Antibody variants against a Campylobacterales TonB-dependent receptor

The target was a TonB-dependent receptor from Campylobacterales, possibly a single domain of it: MKSKPKTNICVIYYNKFDDSFVKSVPIENCTLNDIENVLLNVYPDEKHIQLDENGNEYLSGAYDITPEINKILFEKFGIKIDIENFSCQLEEEYE

The starting antibody Fv was: VH: QVQLVQSGAEVKKPGSSVKVSCKASGGSLFHLIFSWVRQAPGQGLEYLGEVFLRFGIPNYNKKFKGRVTITADKSTSTAYMELSSLRSEDTAVYYCARSRKKGPKSLSELAYWGQGTMVTVSS VL: DVVMTQSPLSLPVTLGQPASISCRSSQSLLDSNGYNKLNWFQQRPGQSPRRLIYKASTRASGVPDRFSGSGSGTDFTLKISRVEAEDVGVYYCMQNLEFPLTFGQGTKLEIK

Co-folded model of the target and the binder:
């Protein structure tokens, strides 16, 4: 049984024109359970956490940061995400 | 930059199997999906299936279920497609393609393609 | 499986003239977010397919603006405003709303 590698929940910024990577900003004090709850507000009938072969929990994929998700992230974490000028994704990444 | 590099061409006899590899590099690899598509000479494109690298979970086109096995190795960011019980009509170029999983319901977009692997099945 | 039907299957075009390729699906390709899950690929002779358009009308990175996609629901069109010699090849539509992903038969574009 292997423990999960350290990961962060991040906001990933991509260039809207060519989809190139711009930056990755970890969300401070954010757990998988916190993000599951955010996503269930928007996608209530979906499974947002998946297990690997060792039983470790991961976010099931990358998620577009829509205006609704942006609002919820601001309310919960106080973060401001520039979804107007960037293509922004909510992702799990290795530390 | 984003790359997919496939293993070399193969000549096989009917009834045998073939295993084609596809190595990804560049771009985000965390939520990577590998897809396999084939093209018989002079014909169109046919989707075989896919595998989500993180979870190792494949999804197969039912037309090929039972003959195709798709796997992935997280440590090398490499996918494999194995086709068994080969017939002459399996002669085709086999392509891998990659996508990033975007939400639980989104399907692959086949954003980037490998160079293709010719598999020839002849007696 | 969702059936994708292209027309024409063969498209001879005079250099510098426009070209138009039609794709029809056996069911609507609109997802719950209002996006059409329809993609266009170009395959030049001897090459791998290359994505041109996704979400019916969004041009992929590096694709010239003479390529445009339109349509919604079940009927979609790829247009080339002014055909160039390097546009010779086979064009495929593909749906990615329902598994398995399925392709149209292809449209072979030739310079006449």
């Amino acid at each position: 049984m292997k423990s999960k590698p350290k990961t962060n929940i991040c906001v990933i910024y991509y260039n809207k024109f060519d989809d190139s990577f711009v930056k990755s900003v970890p969300i401070e004090n954010c757990t998988l359970n916190d993000i599951e709850n955010v996503l269930l507000n928007v996608y209530p009938d979906e499974k947002h956490i998946q297990l690997d072969e060792n039983g470790n929990e991961y976010l099931s994929g990358a998620y577009d940061i829509t205006p609704e998700i942006n609002k919820i992230l601001f309310e919960k974490f106080g973060i401001k995400i520039d979804i107007e000028n960037f293509s922004c994704q909510l992702e799990e990444e290795y530390e | 930059q984003v790359q997919l590099v496939q293993s070399g061409a193969e000549v096989k006899k009917p009834g045998s199997s073939v295993k084609v590899s596809c190595k990804a590099s560049g771009g985000s690899l965390f939520h990577l999906i590998f897809s396999w598509v084939r093209q018989a000479p002079g014909q169109g494109l046919e989707y075989l299936g896919e595998v989500f690298l993180r979870f190792g979970i494949p999804n197969y086109n039912k037309k090929f279920k039972g003959r195709v096995t798709i796997t992935a190795d997280k440590s090398t960011s490499t996918a494999y497609m194995e086709l068994s019980s080969l017939r002459s009509e399996d002669t085709a170029v086999y392509y891998c393609a990659r996508s990033r999983k975007k939400g639980p319901k989104s399907l692959s977009e086949l954003a980037y393609w490998g160079q293709g692997t010719m598999v020839t099945v002849s007696s | 499986d969702v059936v994708m039907t292209q027309s024409p299957l063969s498209l001879p075009v005079t250099l510098g003239q426009p070209a138009s390729i039609s794709c029809r699906s056996s069911q609507s390709l609109l997802d719950s977010n209002g996006y059409n899950k329809l993609n266009w690929f170009q395959q030049r002779p001897g090459q791998s397919p290359r994505r041109l358009i996704y979400k019916a009308s969004t041009r992929a990175s590096g694709v010239p603006d003479r390529f445009s996609g339109s349509g919604s629901g079940t009927d979609f069109t790829l247009k080339i405003s002014r055909v160039e010699a390097e546009d010779v090849g086979v064009y495929y539509c593909m749906q990615n709303l329902e598994f398995p992903l399925t392709f149209g038969q292809g449209t072979k574009l030739e310079i006449k």

All structures and binding outcomes here were computed, and none was tested experimentally.

The first candidate carried heavy-chain F30V in CDR-H1 (numbering is sequential along each chain). The starting antibody could not be placed reliably on the target, so Phe30 had no assignable contacts. Against the start, F30V likely lost on binding. Its placement was also uncertain, leaving the loss unexplained, and the start remained the incumbent.

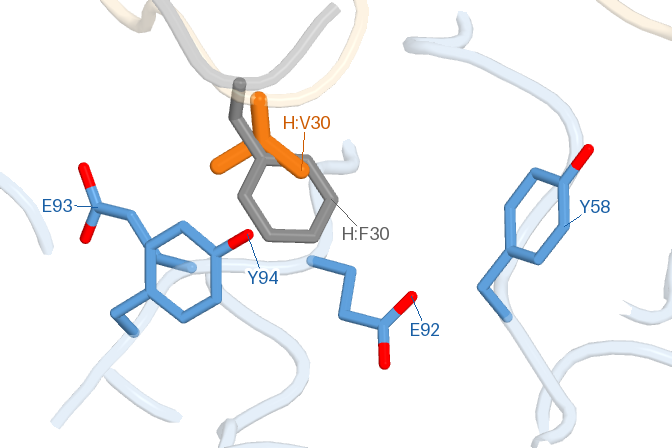
Heavy-chain F30V, with the old side chain gray, the new one orange, and target Tyr58, Glu92, Glu93 and Tyr94 blue. Here and below, any dashes link polar atoms that lie close in one sampled model; the discussion ignores those that don't recur across predictions.

Heavy-chain H31Y changed the neighboring histidine, whose contacts were equally undefined. In this variant the predicted interaction was strengthened, and it became the incumbent. The antibody now had a definite pose, with Tyr31 lying against target Leu59, Ser60, Gly61, Ala62 and Glu91 and hydrogen bonding to the Leu59 backbone. The small residues in that stretch probably left room for a broad ring whose hydroxyl could reach the main chain.

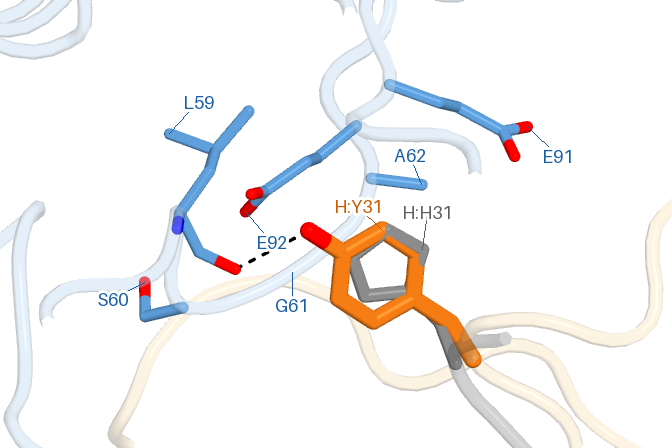
Heavy-chain H31Y beside target Leu59 to Ala62, Glu91 and Glu92.

Heavy-chain L29F enlarged a CDR-H1 residue that had no persistent target contact. The predicted result was better binding, and the mutation was kept. Phe29 also stayed off the target, but heavy-chain Pro104 now met target Lys47, and heavy-chain Tyr112 hydrogen bonded to target Asp19. Any benefit was presumably indirect.

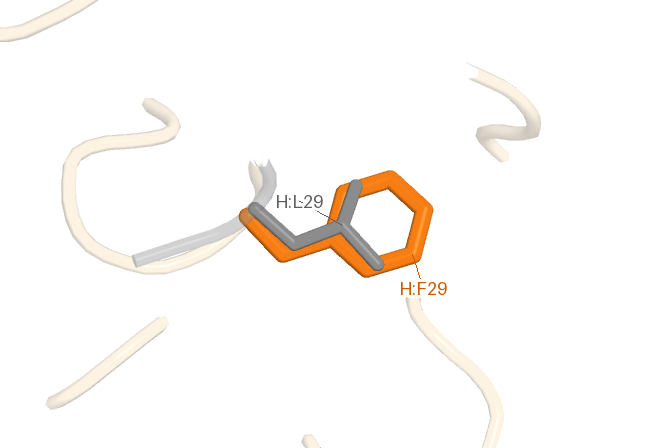
Heavy-chain L29F, with no target residue near enough to show.

Heavy-chain R100L replaced a CDR-H3 arginine that lay against target Tyr14 and Gln89, hydrogen bonded to Tyr14 and formed a salt bridge with Glu91. With R100L in place, modeled binding was about the same as for the incumbent, which was retained. Leu100 touched only target Ala62. Perhaps the arginine's polar contacts barely repaid the cost of shedding water.

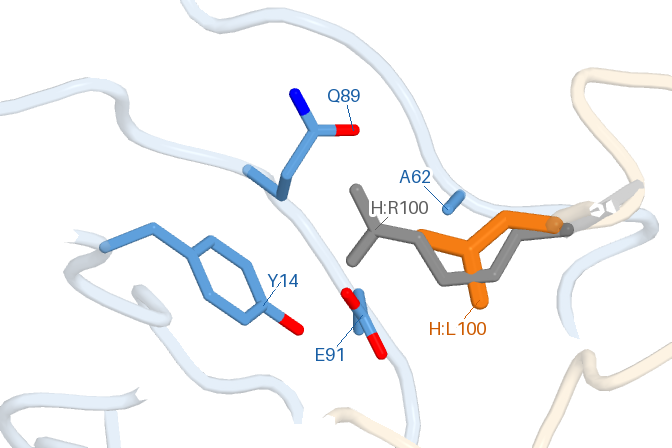
Heavy-chain R100L among target Tyr14, Ala62, Gln89 and Glu91.

The next candidate was heavy-chain Y31R+Y112R. Tyr31 covered target Leu59 to Ala62 and Glu91, hydrogen bonding to the backbones of Leu59 and Glu92, while Tyr112 in CDR-H3 bonded to target Asp19. Against the incumbent, the pair likely lost heavily on binding and was dropped. No dependable pose remained. Losing the Tyr31 ring was a plausible cause, although neither mutation was tested alone.

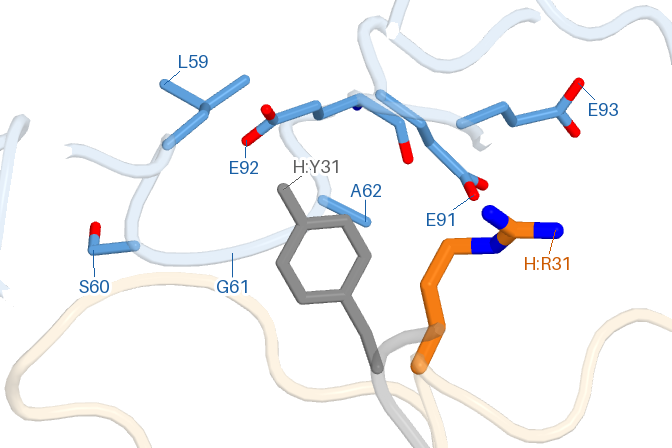
Heavy-chain Y31R, laid onto the earlier design's pose, with target Leu59 to Ala62 and Glu91 to Glu93.

Heavy-chain Y31F removed just the hydroxyl from the tyrosine that bonded to the target backbone at Leu59 and Glu92. The computed interaction was weakened, so tyrosine stayed. Phe31 kept most of the packing but neither hydrogen bond, and heavy-chain Arg100 lost its bond to target Tyr14. This suggested that the hydroxyl contributed beyond the ring itself.

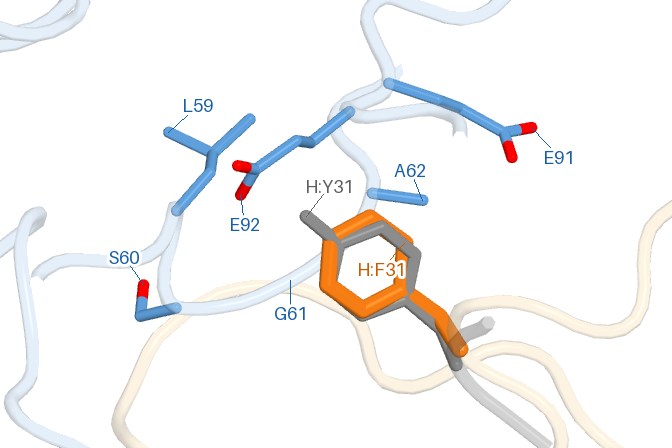
Heavy-chain Y31F beside target Leu59 to Ala62, Glu91 and Glu92.

Heavy-chain Y31E put a carboxylate where the ring had rested on target Leu59 to Ala62 and Glu91. What followed was a large predicted impairment, and the candidate was set aside. The complex could no longer be modeled with confidence. Glutamate offered neither an aromatic face nor a side-chain hydrogen bond donor, and the nearby target glutamates may have repelled it.

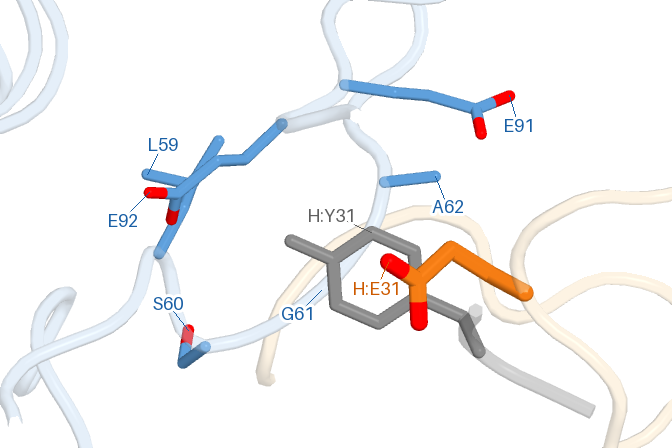
Heavy-chain Y31E with target Leu59 to Ala62, Glu91 and Glu92.

Heavy-chain S28R lengthened a CDR-H1 residue that only grazed target Tyr14, Glu91 and Glu93. With S28R in place, predicted binding was far stronger, making this the new incumbent. Arg28 packed against target Ile12, Tyr14 and Phe21, hydrogen bonded to Tyr14 and formed salt bridges with Glu91 and Glu93. Its long stem and charged tip seemed well matched to a hydrophobic patch bordered by acids. That apparently outweighed the loss of contacts from heavy-chain Tyr31, Arg54 and Tyr112 to target Ser60, Tyr58 and Asp19, respectively.

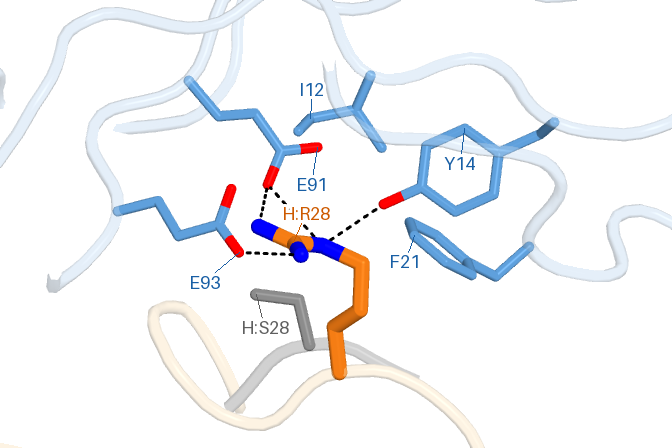
Heavy-chain S28R among target Ile12, Tyr14, Phe21, Glu91 and Glu93.

Heavy-chain F52I altered a CDR-H2 residue with no lasting hold on the target. Against the incumbent, it likely lost on binding and was not kept. Ile52 made no stable contact either, but its surroundings changed. Heavy-chain Phe30 and Arg54 reached target Tyr58, and heavy-chain Tyr31 regained target Ser60. Meanwhile heavy-chain Phe55 left target Asp52, and heavy-chain Arg100 stopped packing against target Tyr14 and Ala62. The cost may have come from this rearrangement.

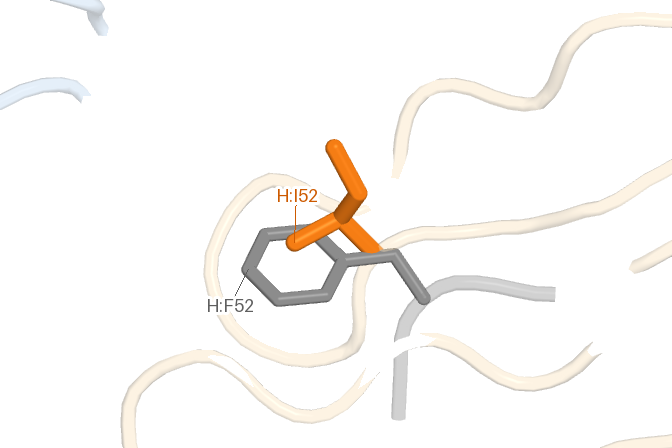
Heavy-chain F52I, with no target residue near enough to show.

Heavy-chain R100L was then tried in the Arg28 background, where Arg100 touched target Tyr14 and Ala62 and paired with Glu91. The modeled interaction was preserved, and the incumbent stood. Leu100 again met only target Ala62. Heavy-chain Tyr112 recovered its bond to target Asp19, while heavy-chain Tyr31 lost its bond to the target Glu92 backbone. The repeated tie suggested that this salt bridge was dispensable.

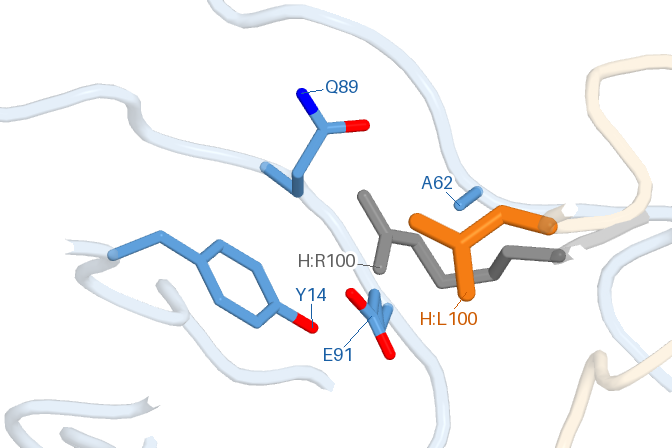
Heavy-chain R100L with target Tyr14, Ala62, Gln89 and Glu91.

Heavy-chain R28Y+G103L replaced both the arginine spanning target Ile12, Tyr14, Phe21, Glu91 and Glu93 and a CDR-H3 glycine bonded backbone to backbone with target Ala62. The predicted consequence was severely impaired binding, and both were discarded. In the shifted pose, Tyr28 touched only target Phe21. Leu103 kept the backbone bond and added packing on target Ser60, Gly61 and Tyr63, but heavy-chain Lys101 lost its bond to target Ser60. Losing the Arg28 salt bridges probably hurt, though the leucine could also have strained its loop.

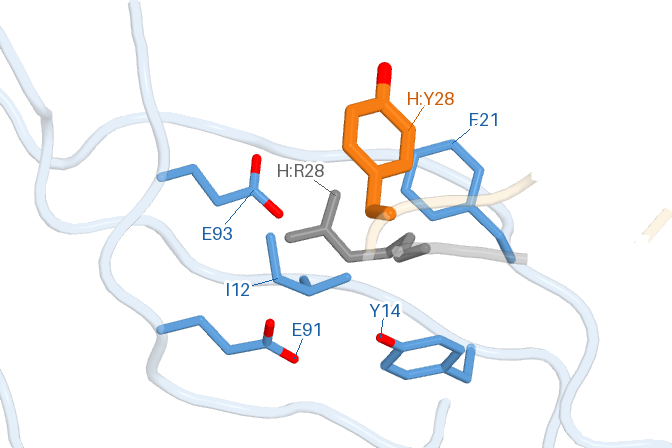
Heavy-chain R28Y among target Ile12, Tyr14, Phe21, Glu91 and Glu93.

Light-chain S61N changed a CDR-L2 serine resting against target Asp18 and Asp19. With S61N in place, binding was expected to be weaker than for the incumbent, so serine stayed. Asn61 packed against target Lys16 and Asp19 and hydrogen bonded to Asp19 and Ser87. These contacts did not explain the decline.

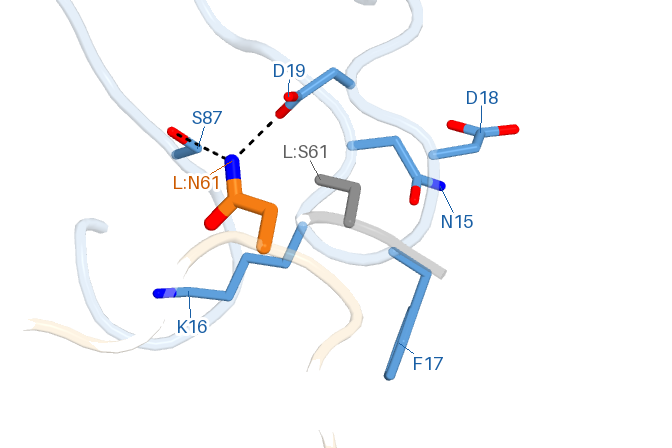
Light-chain S61N near target Asn15 to Asp19 and Ser87.

Heavy-chain K101E reversed the charge of a CDR-H3 lysine that bonded to the target Ser60 backbone and, through its own backbone, to that of target Ala62. Against the incumbent, it likely lost on binding and was rejected. The pose moved, Glu101 merely brushed target Tyr14, and heavy-chain Lys102 lost its salt bridge to target Asp64. An acid probably suited this acidic surface poorly and could not replace lysine as a donor.

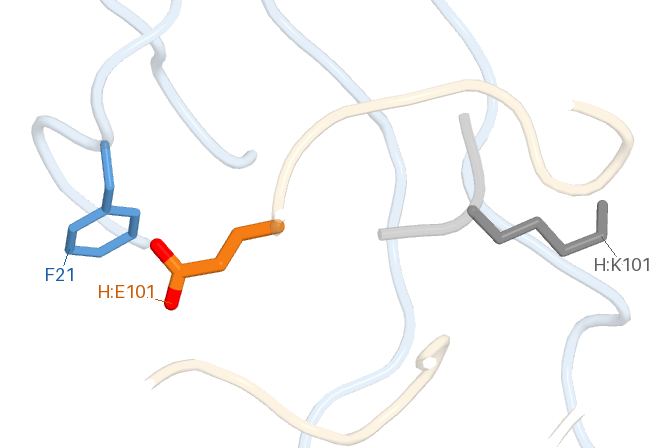
Heavy-chain K101E, with the old binder laid onto the new pose, near target Phe21.

Light-chain N33Y replaced a CDR-L1 asparagine that touched target Tyr43 and hydrogen bonded to Glu46. In this variant the computed interaction was strengthened, and it took over as incumbent. Tyr33 kept both contacts, while heavy-chain Tyr31 regained target Ser60 and the heavy-chain Lys105 backbone bonded to target Glu46. The ring may have offered target Tyr43 a broader packing surface.

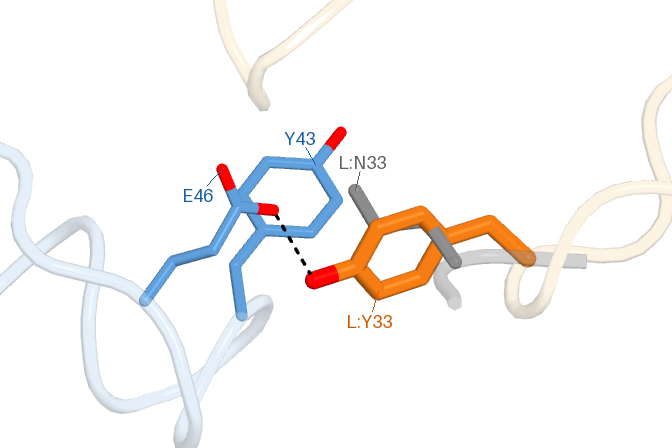
Light-chain N33Y beside target Tyr43 and Glu46.

Heavy-chain F29L+F52V restored the starting leucine in place of Phe29, which had no regular target contact, and shortened Phe52, which just skimmed target Tyr58. What followed was a predicted enhancement, and both were kept. Neither new residue engaged the target steadily. Heavy-chain Phe30 and Arg54 gained packing on target Tyr58, and Arg54 formed a salt bridge with target Asp52, while heavy-chain Lys102 let go of target Asp64 and Gln89. The loops may have reseated, but the Tyr58 contacts had also appeared with the unfavorable F52I, and neither mutation could be credited separately.

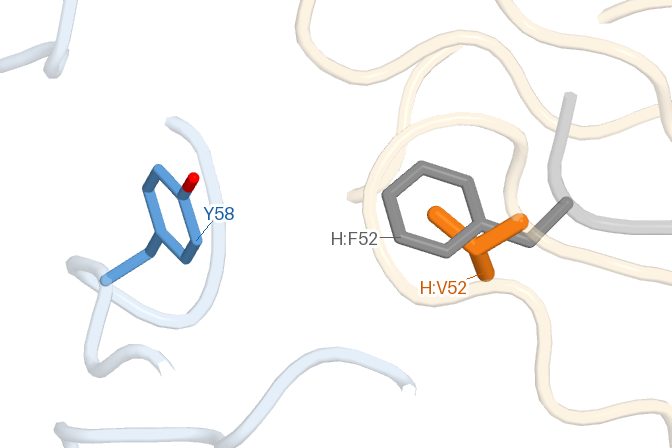
Heavy-chain F52V near target Tyr58.

That candidate ranked best overall, with predicted binding far above the start and a confidently modeled interface. It differed from the start by heavy-chain S28R+H31Y+F52V and light-chain N33Y: VH: QVQLVQSGAEVKKPGSSVKVSCKASGGRLFYLIFSWVRQAPGQGLEYLGEVVLRFGIPNYNKKFKGRVTITADKSTSTAYMELSSLRSEDTAVYYCARSRKKGPKSLSELAYWGQGTMVTVSS VL: DVVMTQSPLSLPVTLGQPASISCRSSQSLLDSYGYNKLNWFQQRPGQSPRRLIYKASTRASGVPDRFSGSGSGTDFTLKISRVEAEDVGVYYCMQNLEFPLTFGQGTKLEIK

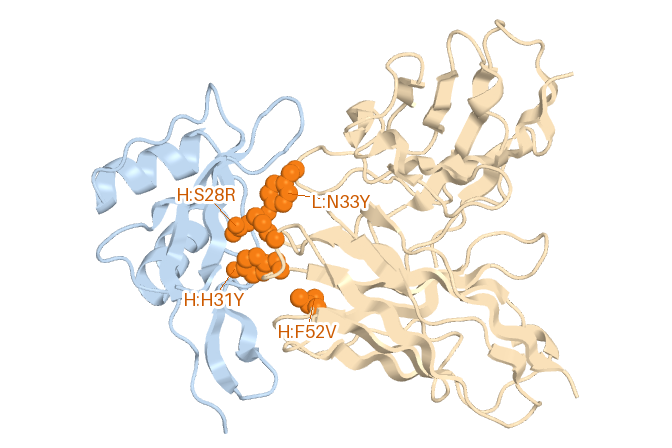
The final complex, with the target pale blue, the binder pale orange and side chains that differ from the start as orange spheres.

The predictions chiefly favored two heavy-chain side chains: arginine at 28, to pack on target Ile12, Tyr14 and Phe21 while pairing with Glu91 and Glu93, and tyrosine at 31, to cover target Leu59 to Ala62 and hydrogen bond to the target backbone. Around them, aromatic heavy-chain Phe30 and Phe55 and basic Arg54 gathered on target Tyr58 and its neighbors. Heavy-chain Lys101 and Gly103 held the target backbone at Ala62, and light-chain 33 favored tyrosine over asparagine against target Tyr43. Heavy-chain 100 accepted arginine or leucine, whereas heavy-chain 29 and 52 seemed to act indirectly and were best judged together.

The predictions argued against acids at heavy-chain 31 or 101, removing the Tyr31 hydroxyl, valine at heavy-chain 30, isoleucine at heavy-chain 52 and asparagine at light-chain 61. They strongly disfavored both paired mutations that gave up heavy-chain Arg28 or Tyr31, even when the pair added positive charge to face this acidic target.